# Mutating an antibody Fv against a phage ANTAR domain protein

The target is an ANTAR domain-containing protein from unclassified Caudoviricetes.

Target sequence: MGGPVSQVLPASHDKGASRMTDTLTTELRAKAELDEICKRLDSAGLLVAEIRGHLLVGNIEAAMAVARKADLDLTRALSGVIRIISELDQHNGR

Starting Fv, numbered sequentially along each chain: VH: EVQLVESGGGLVQPGGSLRLSCAASEFTISDYDMSWVRQAPGKGLEWVSVITDNGLGYYADSVKGRFTISRDSSKNTLYLQMNSLRAEDTAVYYCARGGDYFQLDYWGQGTLVTVSS VL: DIQMTQPPSPLFASVGDRVTITCRASQSVIARVAWYQQKPGKAPKLLIYKANILQSGVPSRFSGSGSETEFTLTISSLQPDDFATYYCQQLLKDPYTFGQGTKVEIK

The predicted pose of the binder on its target:
């Protein structure tokens, strides 16, 4: 969800609750992003292993279908990693 | 057939707010990435926002902090809440469905938002 | 942000011509490019995704090529229905930017 970004307040001001809320939201977003990446990579790993089985029995059509599914998972995982990198780059530029 | 129907556009003053809706049929909206793309009169296409199938929203810098993308799965409807509107937000707003490689495979007809005094 | 540049518009052509529209990305987008057709007063229509995969229902006279920064949309034999504006879009990372469009007009 997009909303106003909390500002860093002066040291004498109690900012703990606002910072904790922002940190918690960031952690929840990052967890959701990483969970999706891991889910996609796990699925792709299983699908790639399955390709070998189809090739061993000469079923080229099935091997191609499984490879396309792996391609979809890897594409989604890559997008997720690129997104993580962009978010980390923004933190480094602070 | 897959259909997307936008509504909620209109004339609004600078600083005002507007909520756009996009009703989807023949597919479950939460199964797909859903996007908003806008087009100012006589101009090209500009990506505005996406909500991913797992519910995370991402925004163009020009609208970040002012616009909020959301969905209501029970109504199969995508929303764009637009606050603090500016003249440069004047455009036709399209909702679009993302395919497996993020390509925008189905588009609505668009709804016009005019921000003017 | 990744910028997508299309050459100056309009591009003039006649029915039957082979038409090539180009799009340059400011960095490699690893074939993550889609092409759209738009006619006045209408929503865009997806033609090509992943640089060279034809969307279902799109005529086979449309094709795409490219893999890193240089991409082309080719119409092998221009038909009257093909006079429109064409946009490329990169889909590697948000913001998922579009080119400024190339209008194909009758010569």
């Amino acid at each position: 969800m997009g909303g106003p970004v909390s500002q860093v307040l002066p040291a004498s001001h109690d900012k703990g609750a606002s910072r904790m809320t922002d940190t918690l939201t960031t952690e929840l977003r990052a967890k959701a992003e990483l969970d999706e990446i891991c889910k996609r990579l796990d699925s792709a790993g299983l699908l790639v292993a399955e390709i070998r089985g189809h090739l061993l029995v000469g079923n080229i059509e099935a091997a191609m279908a499984v490879a396309r599914k792996a391609d979809l998972d890897l594409t989604r995982a890559l997008s997720g990693v690129i997104r993580i990198i962009s978010e980390l780059d923004q933190h480094n530029g602070r | 057939e897959v259909q997307l129907v936008e509504s909620g556009g209109g004339l609004v003053q600078p600083g005002g707010s507007l909520r756009l809706s996009c009703a989807a049929s023949e597919f479950t909206i939460s199964d797909y990435d859903m996007s908003w793309v806008r087009q100012a009169p006589g101009k090209g296409l500009e990506w505005v926002s996406v909500i991913t199938d797992n519910g995370l929203g991402y925004y163009a810098d020009s609208v970040k902090g002012r616009f909020t993308i959301s969905r209501d799965s029970s109504k199969n409807t995508l929303y764009l809440q637009m606050n603090s509107l500016r003249a440069e937000d004047t455009a036709v707003y399209y909702c679009a469905r993302g395919g497996d490689y993020f390509q925008l495979d189905y588009w609505g007809q668009g709804t016009l938002v005019t921000v003017s005094s | 942000d990744i910028q997508m540049t299309q050459p100056p518009s309009p591009l003039f052509a006649s029915v039957g011509d082979r038409v090539t529209i180009t799009c340059r990305a400011s960095q490699s987008v690893i074939a993550r490019v889609a092409w759209y057709q738009q006619k006045p007063g209408k929503a865009p229509k997806l033609l090509i995704y992943k640089a060279n995969i034809l969307q279902s229902g799109v005529p086979s006279r449309f094709s795409g090529s490219g893999s890193e920064t240089e991409f082309t949309l080719t119409i092998s034999s221009l038909q009257p229905d093909d006079f429109a504006t064409y946009y490329c879009q990169q889909l590697l990372k948000d913001p998922y930017t579009f080119g400024q469009g190339t209008k194909v007009e009758i010569k």

All structures and changes in binding described here are computed, and none has been confirmed by measurement.

## 1. Heavy-chain 52 and light-chain 30 and 31

The first variant mutates heavy-chain threonine 52 to tyrosine, light-chain isoleucine 30 to leucine and light-chain alanine 31 to serine. With these in place, predicted binding is stronger than for the starting design, and the variant becomes the running best.

In CDR-H2, Thr52 only grazes target Arg83, whereas the larger tyrosine lies against it. In CDR-L1, residue 30 still just brushes target Leu78, and residue 31 makes no lasting contact. The pose shifts: heavy-chain Asn54 gains a hydrogen bond to target Glu33, while light-chain Asp94 and Tyr96 lose their polar links to Arg83. Tyr52 is a plausible contributor, but its effect is not isolated.

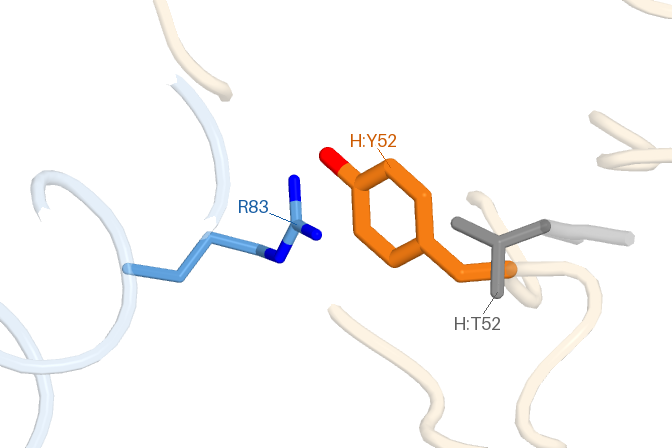
Heavy-chain threonine 52 to tyrosine beside target Arg83, with the old side chain gray, the new one orange and target residues blue. These views use one predicted model apiece and draw its polar contacts as dashes; only those that persist from model to model count as bonds in the text.

## 2. Heavy-chain 52 and 101 and light-chain 92

Mutating heavy-chain tyrosine 52 to glutamate, heavy-chain tyrosine 101 to phenylalanine and light-chain leucine 92 to asparagine makes predicted binding weaker. The running best stands.

Glu52 trades packing against target Arg83 for a salt bridge. Phe101, in CDR-H3, stays against target Leu72 and Thr75 but cannot hydrogen-bond to Asp71. Asn92, in CDR-L3, gives up most of leucine's contact with target Ile82. The new polar contacts may not repay the lost packing, though no single mutation can be blamed.

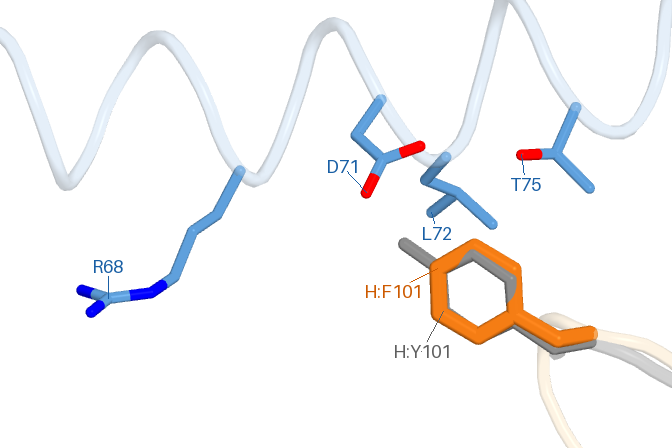
Heavy-chain tyrosine 101 to phenylalanine, with target Arg68, Asp71, Leu72 and Thr75.

## 3. Heavy-chain 103

For heavy-chain glutamine 103 to glutamate, the prediction is that binding is flat, and the mutation is not kept. Neither side chain at this CDR-H3 position holds a contact with the target, so the added charge presumably finds no partner there.

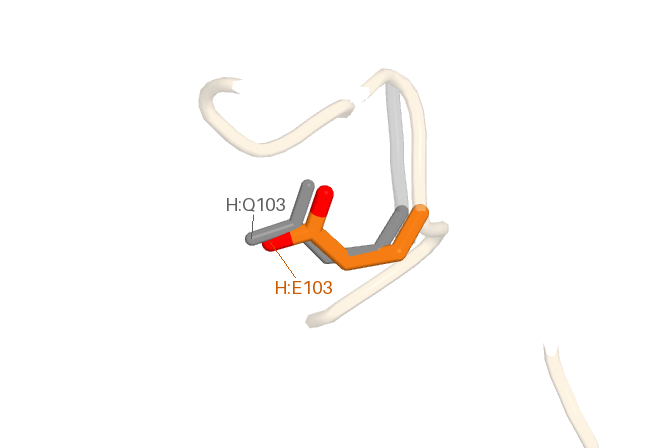
Heavy-chain glutamine 103 to glutamate, with no target residue near enough to draw.

## 4. Heavy-chain 58 and 101 and light-chain 92

With heavy-chain tyrosine 58 to histidine, heavy-chain tyrosine 101 to lysine and light-chain leucine 92 to isoleucine, predicted binding is far weaker than for the running best. All three are discarded.

In the running best, Tyr58 in CDR-H2 hydrogen-bonds to target Glu33 and Glu87 and rests on Arg83. Tyr101 engages target Asp71, Leu72 and Thr75, and Leu92 covers Ile82. The variant cannot be placed reliably on the target, so its contacts are unknown. Disturbing separate patches together may simply remove too much support.

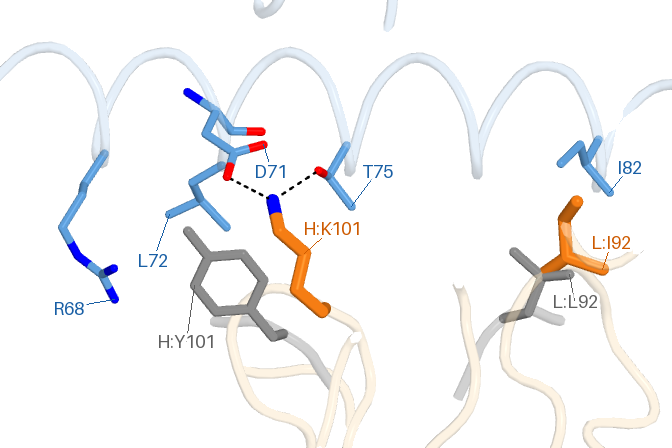
Heavy-chain tyrosine 101 to lysine and light-chain leucine 92 to isoleucine, with target Arg68, Asp71, Leu72, Thr75 and Ile82.

## 5. Light-chain 32

Mutating light-chain arginine 32 to asparagine makes predicted binding stronger, and this variant becomes the running best.

Arg32, in CDR-L1, lies against target Thr75, which the shorter asparagine hardly reaches. Light-chain Lys50 now hydrogen-bonds to Thr75, and heavy-chain Tyr52 to target Arg83, while heavy-chain Asn54 and Gly99 lose hydrogen bonds. Removing a bulky positive side chain near an arginine-rich helix may let its neighbors settle better.

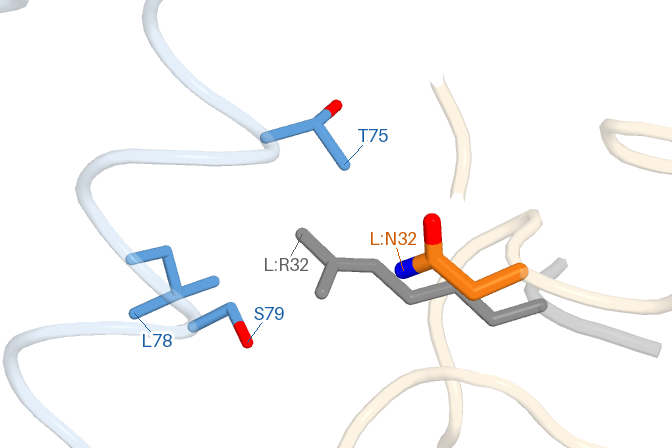
Light-chain arginine 32 to asparagine, with target Thr75, Leu78 and Ser79.

## 6. Heavy-chain 105

For heavy-chain aspartate 105 to glutamate, computed binding is flat, and the running best is unchanged. The mutation preserves the charge at a CDR-H3 position that makes no persistent target contact with either residue.

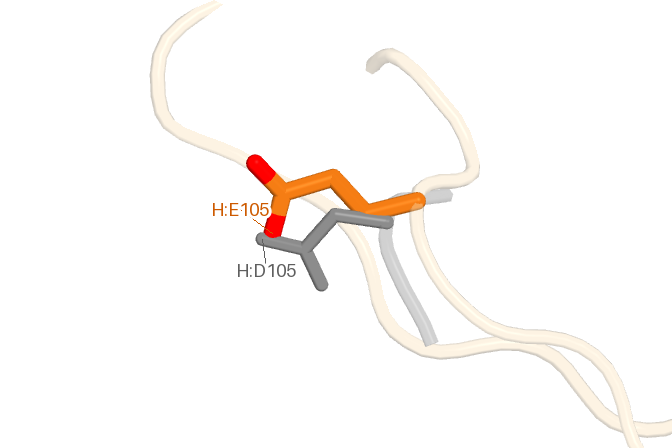
Heavy-chain aspartate 105 to glutamate, with no target residue within drawing range.

## 7. Heavy-chain 51, 58 and 101

With heavy-chain isoleucine 51 to methionine, tyrosine 58 to arginine and tyrosine 101 to arginine, modelled binding is weaker than for the running best. None is carried forward.

Residue 51 stays out of the interface. Arg58 hydrogen-bonds to target Ser86 but abandons tyrosine's contacts with Glu33 and Arg83, and neighboring heavy-chain Tyr52, Leu56 and Gly57 also lose contacts. Arg101 forms a salt bridge with target Asp71 and bonds to the Arg68 backbone, but leaves Thr75. Replacing rings with positive charges near target arginines is a plausible cost.

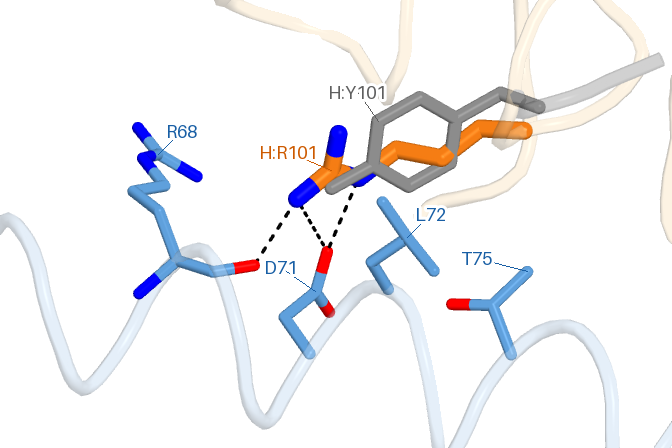
Heavy-chain tyrosine 101 to arginine, with target Arg68, Asp71, Leu72 and Thr75.

## 8. Heavy-chain 58

Mutating heavy-chain tyrosine 58 to phenylalanine makes no real difference to predicted binding, so tyrosine stays. The hydrogen bond to target Glu33 disappears with the hydroxyl, while the ring remains against Arg83. That bond therefore seems to add little, perhaps because water serves an exposed glutamate equally well.

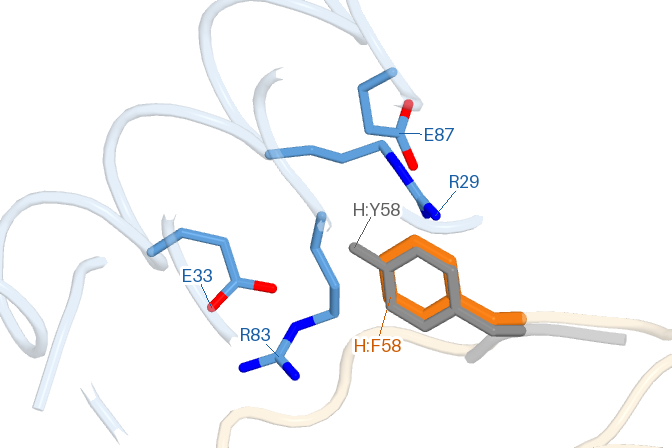
Heavy-chain tyrosine 58 to phenylalanine, with target Arg29, Glu33, Arg83 and Glu87.

## 9. Heavy-chain 56, 100 and 102

For heavy-chain leucine 56 to glutamate, aspartate 100 to threonine and phenylalanine 102 to glutamate, predicted binding is sharply down. The variant is dropped.

In the running best, Leu56 in CDR-H2 nestles against target Arg29, Ala32 and Glu33. In CDR-H3, Asp100 touches target Leu72 and bonds through its backbone to Arg76, while Phe102 covers Arg76 and Ser79. No trustworthy pose emerges for the variant. Putting charges where nonpolar side chains sat may be costly, especially beside Glu33, but the effects cannot be separated.

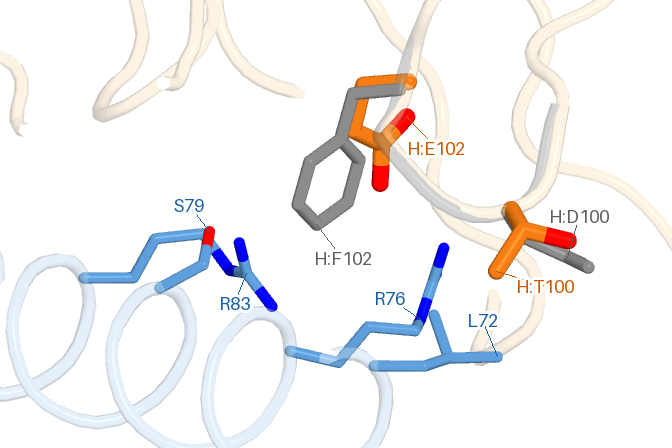
Heavy-chain phenylalanine 102 to glutamate and aspartate 100 to threonine, overlaid on the earlier design's pose, with target Leu72, Arg76, Ser79 and Arg83.

## 10. Heavy-chain 52

With heavy-chain tyrosine 52 mutated to asparagine, predicted binding is weaker than for the running best, which keeps its tyrosine.

Tyr52 both lies against target Arg83 and hydrogen-bonds to it, whereas asparagine scarcely reaches it. The pose shifts, restoring polar links from light-chain Asp94 and Tyr96 to Arg83 but breaking the salt bridge between light-chain Lys50 and target Asp71. This resembles the starting arrangement with threonine and suggests that a large ring here helps set the pose.

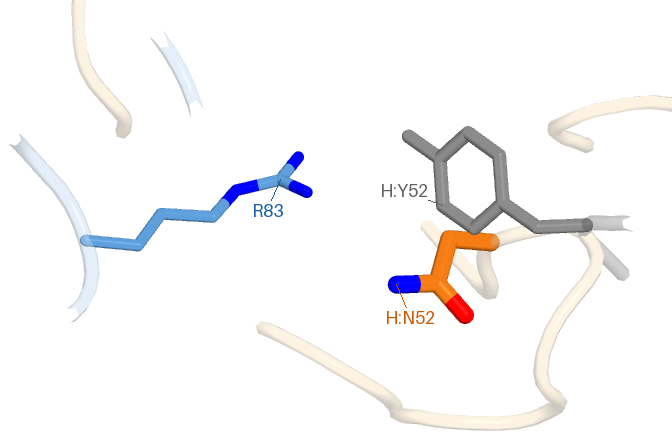
Heavy-chain tyrosine 52 to asparagine beside target Arg83.

## 11. Light-chain 96

Mutating light-chain tyrosine 96 to histidine makes computed binding stronger, and the variant becomes the running best.

Tyr96, in CDR-L3, only skims target Ser79 and Arg83, and histidine makes no lasting contact. The gains appear along the loop: light-chain Leu92 adds packing against target Leu78 and a backbone hydrogen bond to Ser79, and Asp94 settles against Arg83. The smaller ring may let the loop approach the helix more closely.

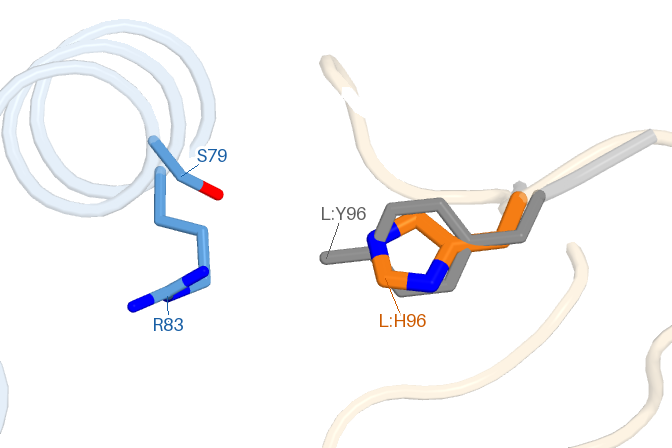
Light-chain tyrosine 96 to histidine, with target Ser79 and Arg83.

## 12. Heavy-chain 101

For heavy-chain tyrosine 101 to phenylalanine, now alone, predicted binding is flat, and tyrosine is retained.

The hydrogen bond to target Asp71 goes, but the ring lies across Asp71, Leu72 and Thr75. Heavy-chain Gly99 regains a backbone bond to target Arg76, while light-chain Leu92 and Asp94 lose polar contacts. The hydroxyl appears dispensable, which points toward the other mutations in variant 2, although the background has since changed.

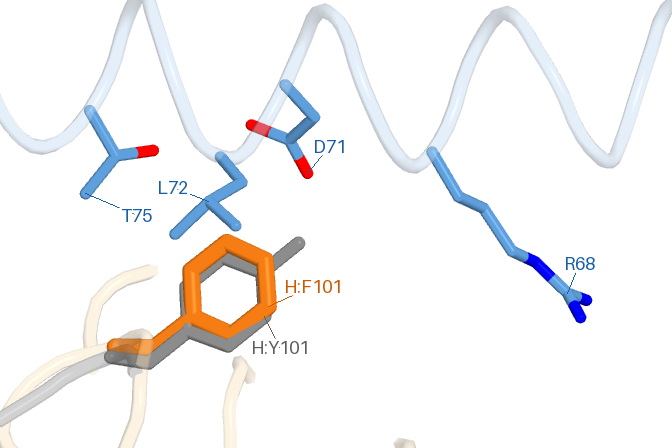
Heavy-chain tyrosine 101 to phenylalanine near target Arg68, Asp71, Leu72 and Thr75.

## 13. Heavy-chain 101

With heavy-chain tyrosine 101 to arginine as the only mutation, predicted binding is weaker than for the running best, and it is not kept.

Arginine again pairs with target Asp71, bonds to the Arg68 backbone and touches Leu72, but loses Thr75. A salt bridge apparently cannot replace a flat ring on this stretch of helix.

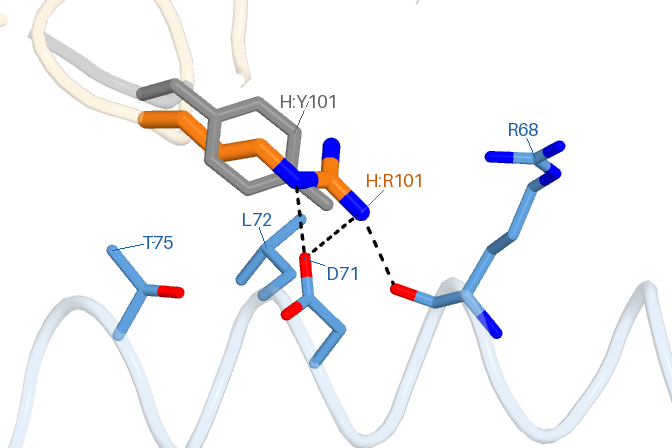
Heavy-chain tyrosine 101 to arginine near target Arg68, Asp71, Leu72 and Thr75.

## 14. Heavy-chain 101

Mutating heavy-chain tyrosine 101 to glycine makes modelled binding weaker, so the running best stands.

Glycine loses target Asp71 and Thr75 and keeps only a trace of contact with Leu72. Light-chain Lys50 and Ile53 pick up contacts with target Leu72 and Arg68, respectively, without making up the loss. Together, the substitutions here suggest that aromatic packing is what counts.

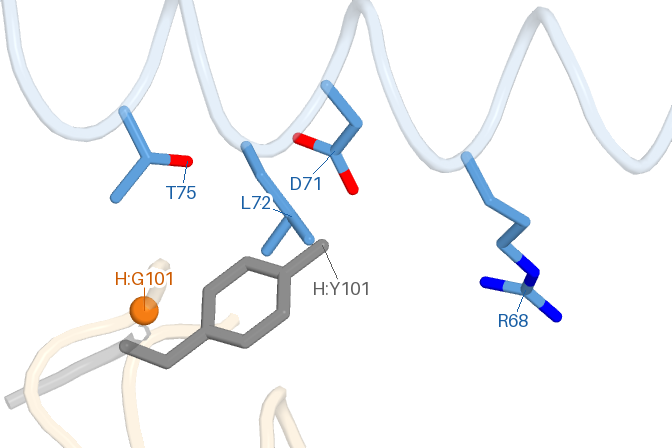
Heavy-chain tyrosine 101 to glycine, with target Arg68, Asp71, Leu72 and Thr75.

## 15. Heavy-chain 56

For heavy-chain leucine 56 to isoleucine, expected binding is flat, and leucine stays. Isoleucine keeps the contacts with target Arg29 and Ala32 and loses that with Glu33, suggesting that this patch accepts either aliphatic shape.

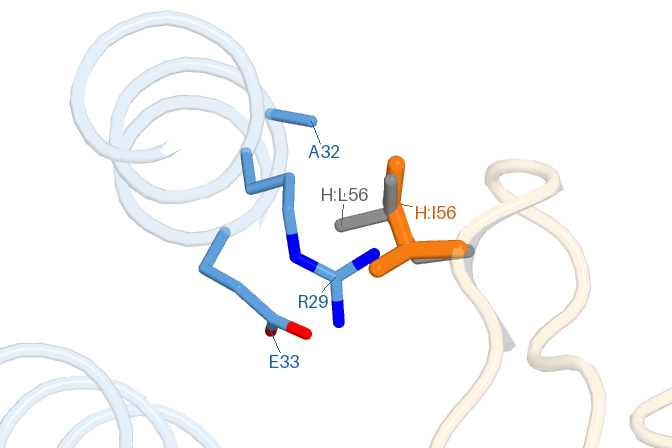
Heavy-chain leucine 56 to isoleucine, with target Arg29, Ala32 and Glu33.

## The final design and what the target wants

Variant 11 is the best overall, with a confidently modelled interface and far stronger predicted binding than the start. It carries the new heavy-chain Tyr52 and light-chain Leu30, Ser31, Asn32 and His96.

Final sequence: VH: EVQLVESGGGLVQPGGSLRLSCAASEFTISDYDMSWVRQAPGKGLEWVSVIYDNGLGYYADSVKGRFTISRDSSKNTLYLQMNSLRAEDTAVYYCARGGDYFQLDYWGQGTLVTVSS VL: DIQMTQPPSPLFASVGDRVTITCRASQSVLSNVAWYQQKPGKAPKLLIYKANILQSGVPSRFSGSGSETEFTLTISSLQPDDFATYYCQQLLKDPHTFGQGTKVEIK

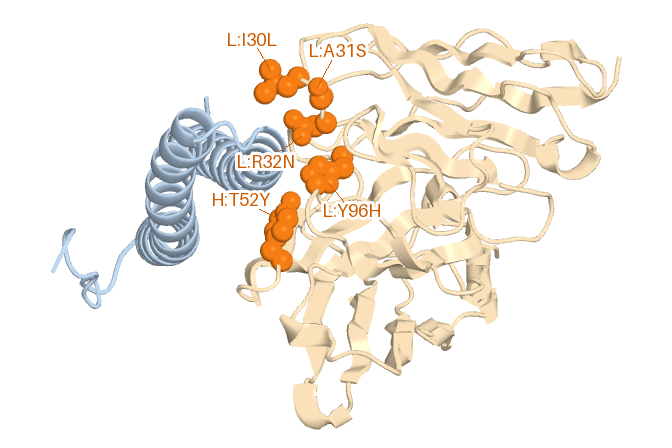
The final complex, with the target pale blue, the binder pale orange and side chains that differ from the start as orange spheres.

The predictions favor aromatic rings laid against the target's helices: heavy-chain 52 and 58 on target Arg83, and heavy-chain 101 on target Leu72 and Thr75. Phenylalanine does about as well as tyrosine at 58 and 101. Heavy-chain 56 accepts leucine or isoleucine against target Arg29 and Ala32. Heavy-chain Phe102, on target Arg76 and Ser79, and light-chain Leu92, on target Leu78 and Ile82, also look worth preserving, though neither is mutated alone.

Salt bridges join heavy-chain Asp33 to target Arg76, light-chain Lys50 to target Asp71 and light-chain Asp94 to target Arg83, but their individual value is untested. At light-chain 32 and 96, the predictions favor the smaller asparagine and histidine, apparently because neighboring residues fit better, while the conservative changes at heavy-chain 103 and 105 offer nothing. They argue against shrinking the rings at heavy-chain 52 and 101, and against exchanging packed side chains for charged ones, even when a salt bridge results.